A surface made of β-strands poses a mixed chemical problem: backbone groups need hydrogen-bond partners, nonpolar side chains need cover, and acidic groups are costly to strip of water unless something replaces it. Here a nanobody faces such a surface on an S1 motif domain-containing protein from Mesorhizobium. Every binding outcome is computed from a predicted structure, and nothing is measured.

Target: MAWEIADINIGDEVAITVTVLKLLDDGRASVSIPSYGFPHSIPAPKKSKPGDELQLTGEVTRVDEENRKVTVKAGGLITVDADTIIDWTPVRRKKMSLRDEAD

Starting nanobody: QVQLVESGGGLVQAGGTLKLSCAASGSISSLYNMAWYRQAPGKQRELVASISRNGLINYADSVKGRFTISKDNAENTLYLRMNSLKPEDTAVYYCKATEKIGLFLFNYWGQGTQVTVSS

Predicted structure:
């Protein structure tokens, strides 16, 4: 991997591989998420079927460097081991402008 | 589905310059991230340069200062200008685009363009 947990910031987007466990009503699916021990329900792509692997993205809301955990908003909050993240996209962060400070 | 077409590869002498293009075509709801990768024979495919949807750019250390990635958002075309080419830059160069649909990422790859740098 070309990243370390220290490089990940709140607001960045990360991706993990999840596996569809079963299809639910209204186009949702129950998925298995590596390092997260609870079922998670998300809207699934059309044509999804059990056993499919999907790259699920989410916005980072918390980084716990000491325990190497990352909390991600991906159809709900999940906390995963940093080692299970397969892709990381840093996001430009808006800065408070000098004009905003004067107001 | 996004289709990617690379062009601009070829044979060049060491120290030379090439400019690669990657045109994205087909139906795409959003173009999330784009990148260039390369793969030399017997080696793993490696990231060369990337542009995120927010304009953040990353380069592999081996190409910093020599290569420049850029994007024309109106044309959905990705470029890689390669200066000061070295024999170790010899590889097949691949364009990658990432589409985000809902919470899911879908990656699309071009078929690659050969770059050969002779000494």
């Amino acid at each position: 991997m070309a990243w370390e947990i220290a490089d990940i910031n709140i607001g960045d987007e990360v991706a993990i591989t999840v596996t569809v466990l079963k299809l639910l009503d209204d186009g949702r699916a129950s998925v298995s998420i590596p390092s997260y021990g609870f079922p998670h329900s998300i809207p699934a792509p059309k044509k999804s079927k059990p056993g499919d692997e999907l790259q699920l993205t989410g916005e980072v809301t918390r980084v716990d460097e000491e325990n190497r955990k990352v909390t991600v908003k991906a159809g709900g909050l999940i906390t995963v081991d940093a080692d299970t993240i397969i892709d990381w996209t840093p996001v430009r962060r808006k800065k408070m402008s000098l004009r905003d400070e004067a107001d | 589905q996004v289709q990617l077409v690379e062009s601009g590869g070829g044979l060049v002498q060491a120290g030379g310059t090439l400019k690669l293009s990657c045109a994205a075509s087909g139906s795409i709801s959003s173009l999330y991230n784009m990148a260039w990768y390369r793969q030399a024979p017997g080696k793993q495919r490696e990231l060369v340069a990337s542009i995120s949807r927010n304009g953040l750019i990353n380069y592999a250390d081996s190409v910093k200062g020599r290569f420049t990635i850029s994007k024309d958002n109106a044309e959905n075309t990705l470029y890689l200008r390669m200066n000061s080419l070295k024999p170790e830059d010899t590889a097949v160069y691949y364009c990658k685009a990432t589409e985000k649909i809902g919470l899911f990422l879908f990656n699309y790859w071009g078929q690659g363009t050969q770059v050969t740098v002779s000494s």

Numbering is sequential along each chain, not by an antibody scheme. At the start, the binder's Y32 (CDR1), R53 (CDR2) and K100 (CDR3) surround target E13, while CDR3 pairs its backbone with target Q55 and T57. Each variant is made from the best design so far, the parent, and compared with it.

N58W+K100Q+L103Q+F104L is predicted to bind worse. In the parent, N58 only grazes target P90, but K100 forms a salt bridge with E13, and the binder's L103 and F104 cover a nonpolar patch that includes target I42, L56 and A74. The variant has no reliable pose. Removing a charge and putting an amide against that patch are both plausible costs.

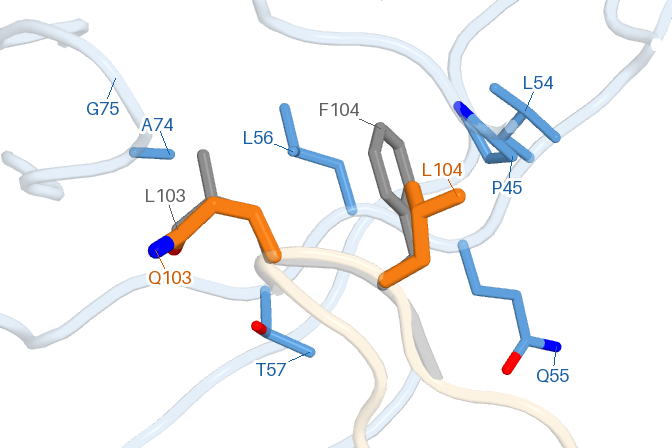
F104L and L103Q laid onto the parent's pose near target P45, L56 and A74, with old side chains gray, new ones orange and target residues blue. Each close-up shows one of several predicted models, with close polar atoms joined by dashes; only those that persist from model to model count as bonds in the text.

Y32V+S52R+L56H+L105V is predicted to be strongly deleterious, and its placement is uncertain. Valine cannot reproduce the hydrogen bond from Y32 to target E13, and arginine adds bulk where S52 just reaches target T89. The binder's L56 and L105, which rest against target P90–R92 and T57 respectively, also change, so no single cause stands out.

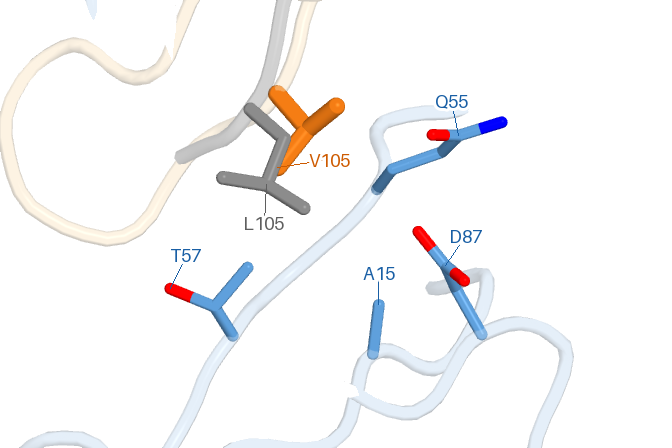
L105V beside target A15, Q55, T57 and D87.

N54Y+F104V is predicted to stabilize the complex and becomes the parent. In CDR2, N54 has a backbone hydrogen bond to target R92; tyrosine instead hydrogen-bonds to target E13 and lies against E13, T89 and V91. A ring tipped with a hydroxyl suits this partly polar surface. In CDR3, V104 covers less than phenylalanine but retains target P45 and L54, while L103 gains packing with target I42, and Y32 with target T89. Either mutation, or both, could account for the gain.

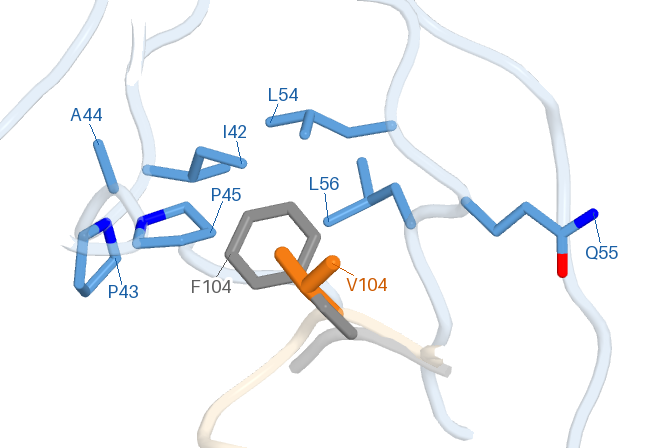
F104V among target I42, P45, L54 and L56.

With F106M+N107H, the nanobody is expected to be a weaker binder. Methionine hardly reaches target P45, on which the F106 ring rests, and histidine touches target Q55 without the hydrogen bond that N107 makes. The binder's Y32 also loses its packing with target T89. These small losses probably add up.

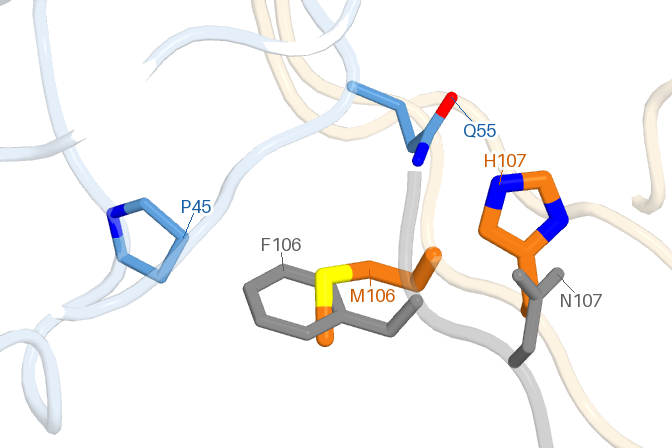
N107H and F106M next to target Q55 and P45.

Y54R+L56M+L105V+N107S is predicted to bind far worse. It removes the ring lying on target T89 and V91, replaces the leucines touching target P90 and T57, and shortens the side chain bonded to target Q55. Both CDR2 and CDR3 may loosen, though no dependable pose shows how.

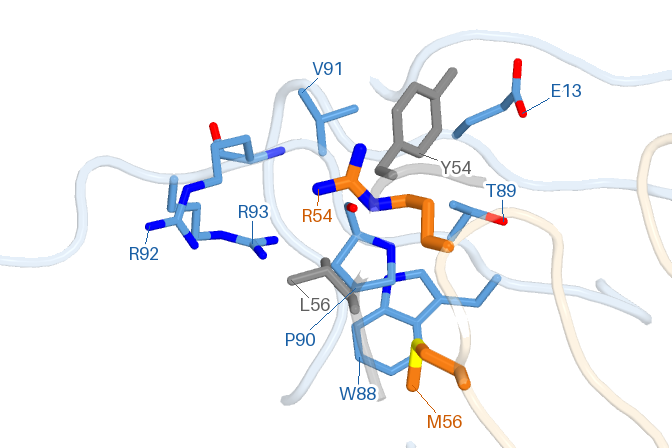
Y54R and L56M near target E13 and T89 through R92.

Y54W+L103N+L105A+N107Y is predicted to destabilize the complex. Tryptophan keeps target V91 but loses the hydrogen bond to E13. The binder's N103 and A105 retain their backbone pairing but lose the leucines' packing. The pose shifts, and target D87 gains a hydrogen bond from Y107 and a salt bridge from the binder's K96. Backbone pairing and new polar contacts apparently do not make up for the losses.

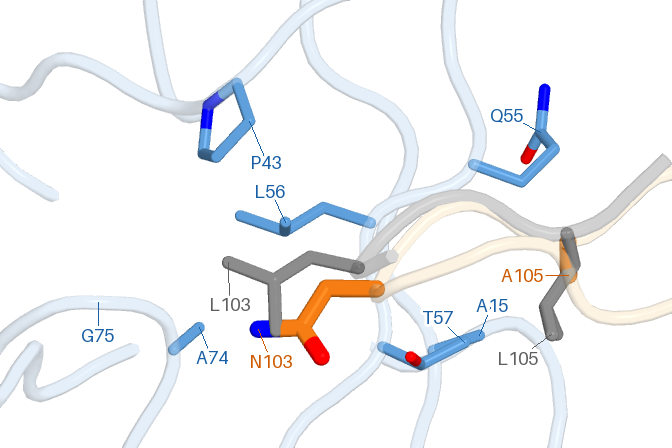
L103N and L105A along target Q55, L56 and T57.

For Y32W+S52T+V104P+N107E, the predicted effect is severely deleterious, with no settled pose. Tryptophan replaces a tyrosine that hydrogen-bonds to target E13 and T89, and threonine adds a methyl near T89. Proline may distort the paired stretch of CDR3, while glutamate brings a charge to the position facing target Q55.

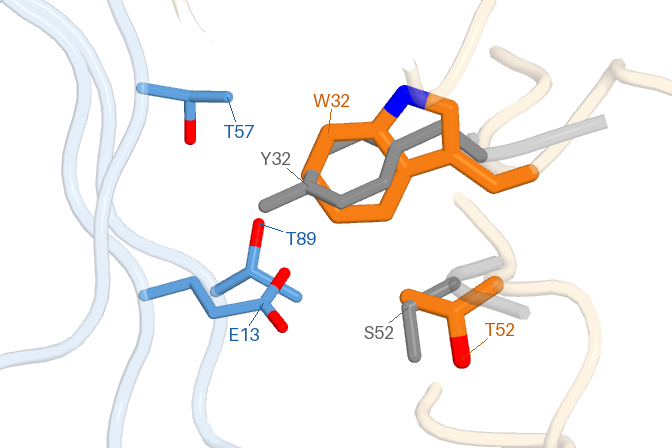
Y32W and S52T laid onto the parent's pose near target E13, T57 and T89.

Y54Q+L56G+L103V+V104T is expected to be a much weaker binder. Each mutation shrinks a packing side chain or makes it more polar, so CDR2 offers less to target T89–V91, and CDR3 less to the patch around target I42 and P45. Lost nonpolar burial is a reasonable inference, although the new contacts cannot be assigned.

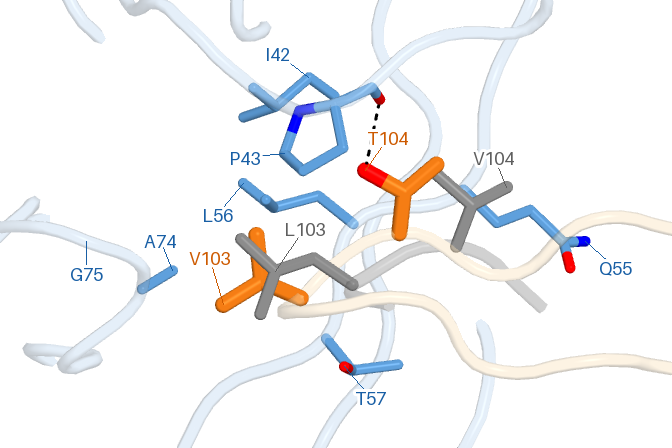
L103V and V104T near target I42, L56 and A74.

Y32H+K100S+L103S+V104L is predicted to destabilize the complex greatly and cannot be placed with confidence. Serine is probably too short to replace K100 against target T57, or L103 against target I42, L56 and A74. The changes facing target E13 and P45, at binder positions 32 and 104, may also contribute.

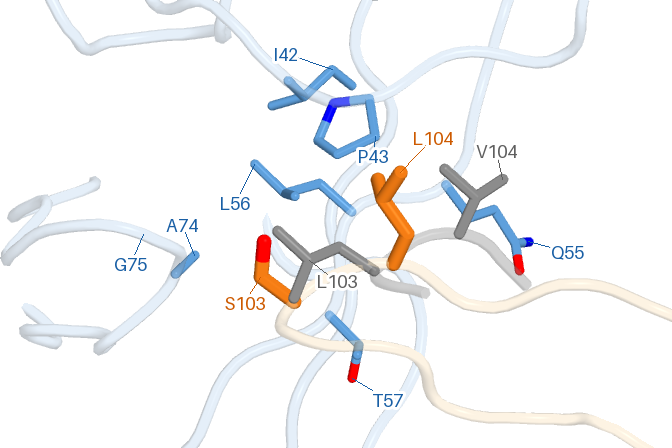
L103S and V104L near target I42, L56, T57 and A74.

Y32L+Y54N+K100R+N107H is predicted to bind worse. Both tyrosines give up their hydrogen bonds and packing at target E13: L32 makes no lasting contact, and N54 returns to its backbone bond with target R92. R100 does form a salt bridge with E13, H107 keeps the bond to target Q55, and L105 gains target A15 and D87, but these seem insufficient compensation.

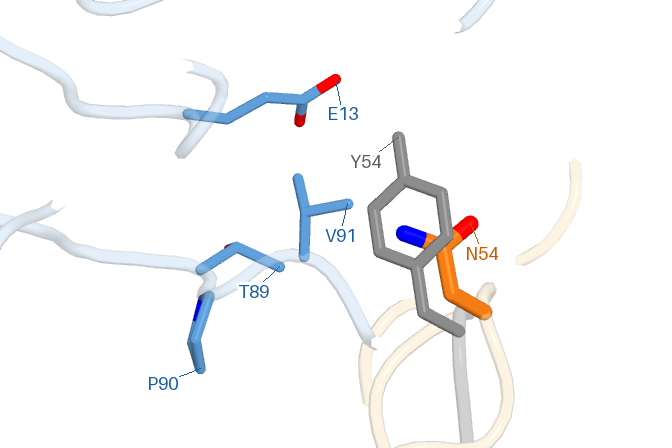
Y54N beside target E13, T89, P90 and V91.

The pair Y32R+Y54N is predicted to be deleterious. Arginine forms a salt bridge with target E13 and a hydrogen bond to T89, yet N54 finds no steady partner. The binder also loses packing against target P90, T57 and I42. An attractive charge pair evidently need not outweigh a looser fit elsewhere.

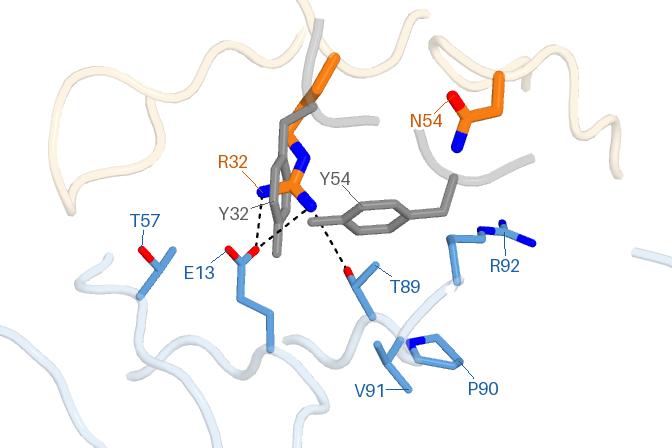
Y32R and Y54N near target E13, T89 and V91.

R53K+L105G is predicted to bind much worse, leaving the pose unresolved. Lysine keeps the positive charge but lacks the forked guanidinium group with which R53 engages target E13. Glycine removes the side chain resting on target T57 and adds flexibility where the backbone pairs with target Q55. Either could be responsible.

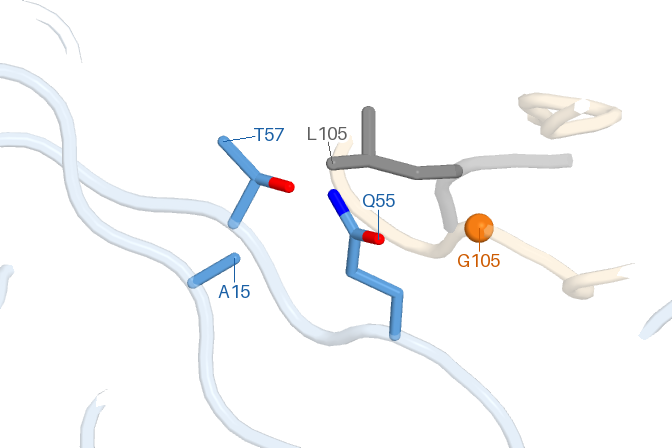
L105G beside target A15, Q55 and T57.

Y54L+F106M is expected to give a weaker binder. Neither new side chain holds a contact, whereas the parent's Y54 engages target E13, T89 and V91, and its F106 covers target P45. Hydrophobicity alone appears not to substitute for at least one of these rings.

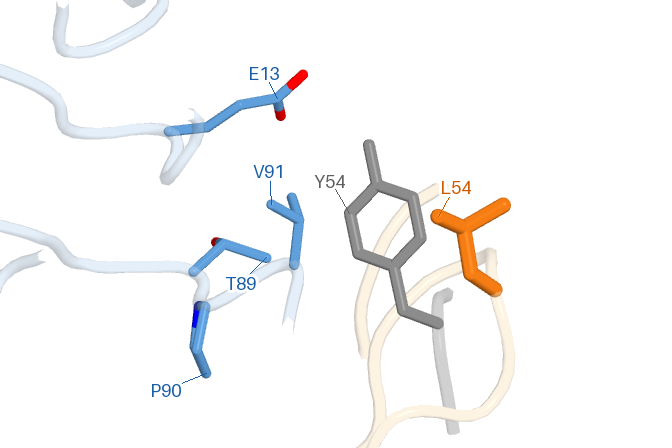
Y54L near target E13, T89, P90 and V91.

S52Q+L56I+L103K+N107H is predicted to be highly deleterious. With no trustworthy pose, the explanation rests on chemistry: lysine puts a charge where L103 sits among target I42, L56 and A74. The mutations near target T89, P90 and Q55 may add to that cost.

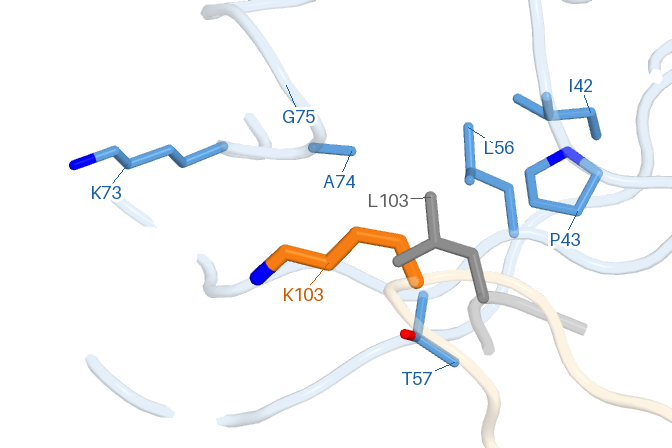
L103K among target I42, L56, K73 and A74.

R53L+Y54R+L103Y+N107S is predicted to destabilize the complex sharply, and its geometry is uncertain. Leucine cannot maintain the R53 salt bridge to target E13, and the neighboring Y54 ring is lost with it. Tyrosine may be too large for the site of L103, and serine too short to reach target Q55.

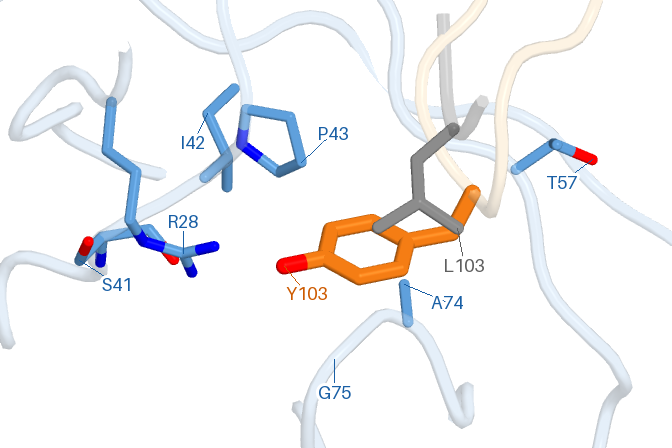
L103Y near target I42, P43, T57 and A74.

Y32I+N33R+T98I+E99D is predicted to be beneficial and is carried forward. In CDR1, isoleucine gives up the tyrosine's hydrogen bonds and only brushes target E13 and T89. Next to it, R33 forms a salt bridge with target D87 and a hydrogen bond to T89, where the parent's N33 has no steady contact. In CDR3, I98 just reaches target D87, and position 99 has no lasting contact before or after. The arginine is the likeliest source of the gain, although no variant isolates it.

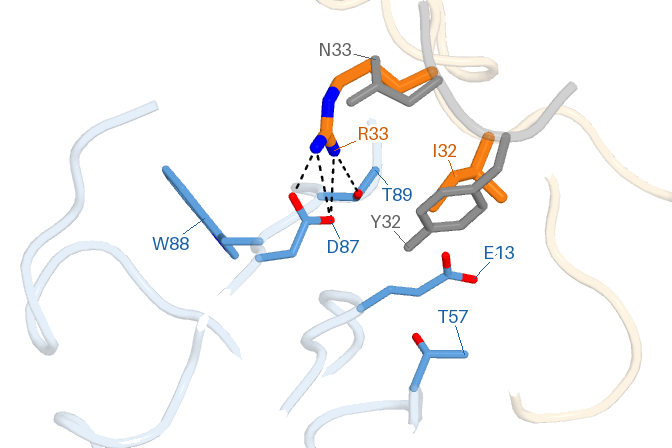
Y32I and N33R near target E13, D87 and T89.

The best design is therefore Y32I+N33R+N54Y+T98I+E99D+F104V. It is predicted to bind far better than the starting nanobody, with a confidently modelled interface.

Final nanobody: QVQLVESGGGLVQAGGTLKLSCAASGSISSLIRMAWYRQAPGKQRELVASISRYGLINYADSVKGRFTISKDNAENTLYLRMNSLKPEDTAVYYCKAIDKIGLVLFNYWGQGTQVTVSS

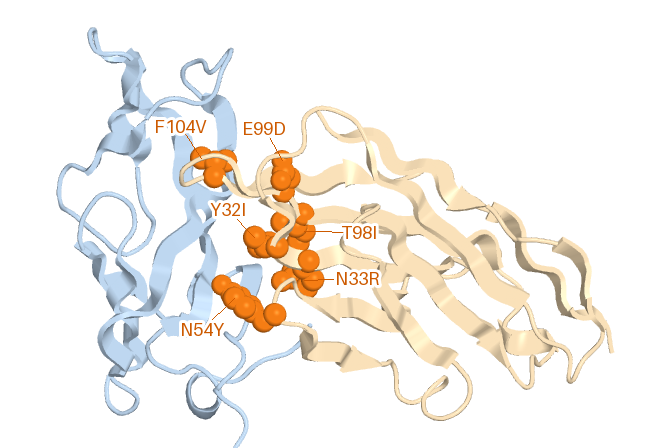
The whole final complex, with the target pale blue, the binder pale orange and side chains that differ from the start as orange spheres.

For this target, the predictions favor positive side chains facing the acids: the binder's R53 and K100 at target E13, and R33 at target D87. They favor tyrosine at binder position 54, where it both hydrogen-bonds to E13 and covers target T89 and V91, with the binder's L56 packed against target P90 and R92. Tyrosine at position 32 is dispensable, at least in the company of R33.

In CDR3 they favor leucines at 103 and 105, which combine backbone pairing to target T57 and Q55 with nonpolar packing. Valine suffices at 104, while phenylalanine is retained at 106 and asparagine at 107 bonds to target Q55. The changes to avoid are polar, charged or differently sized residues at 103, trimming 105, replacing Y54 or R53, and trading packing for isolated polar contacts. Because every variant combines mutations, these preferences for single positions remain inferences.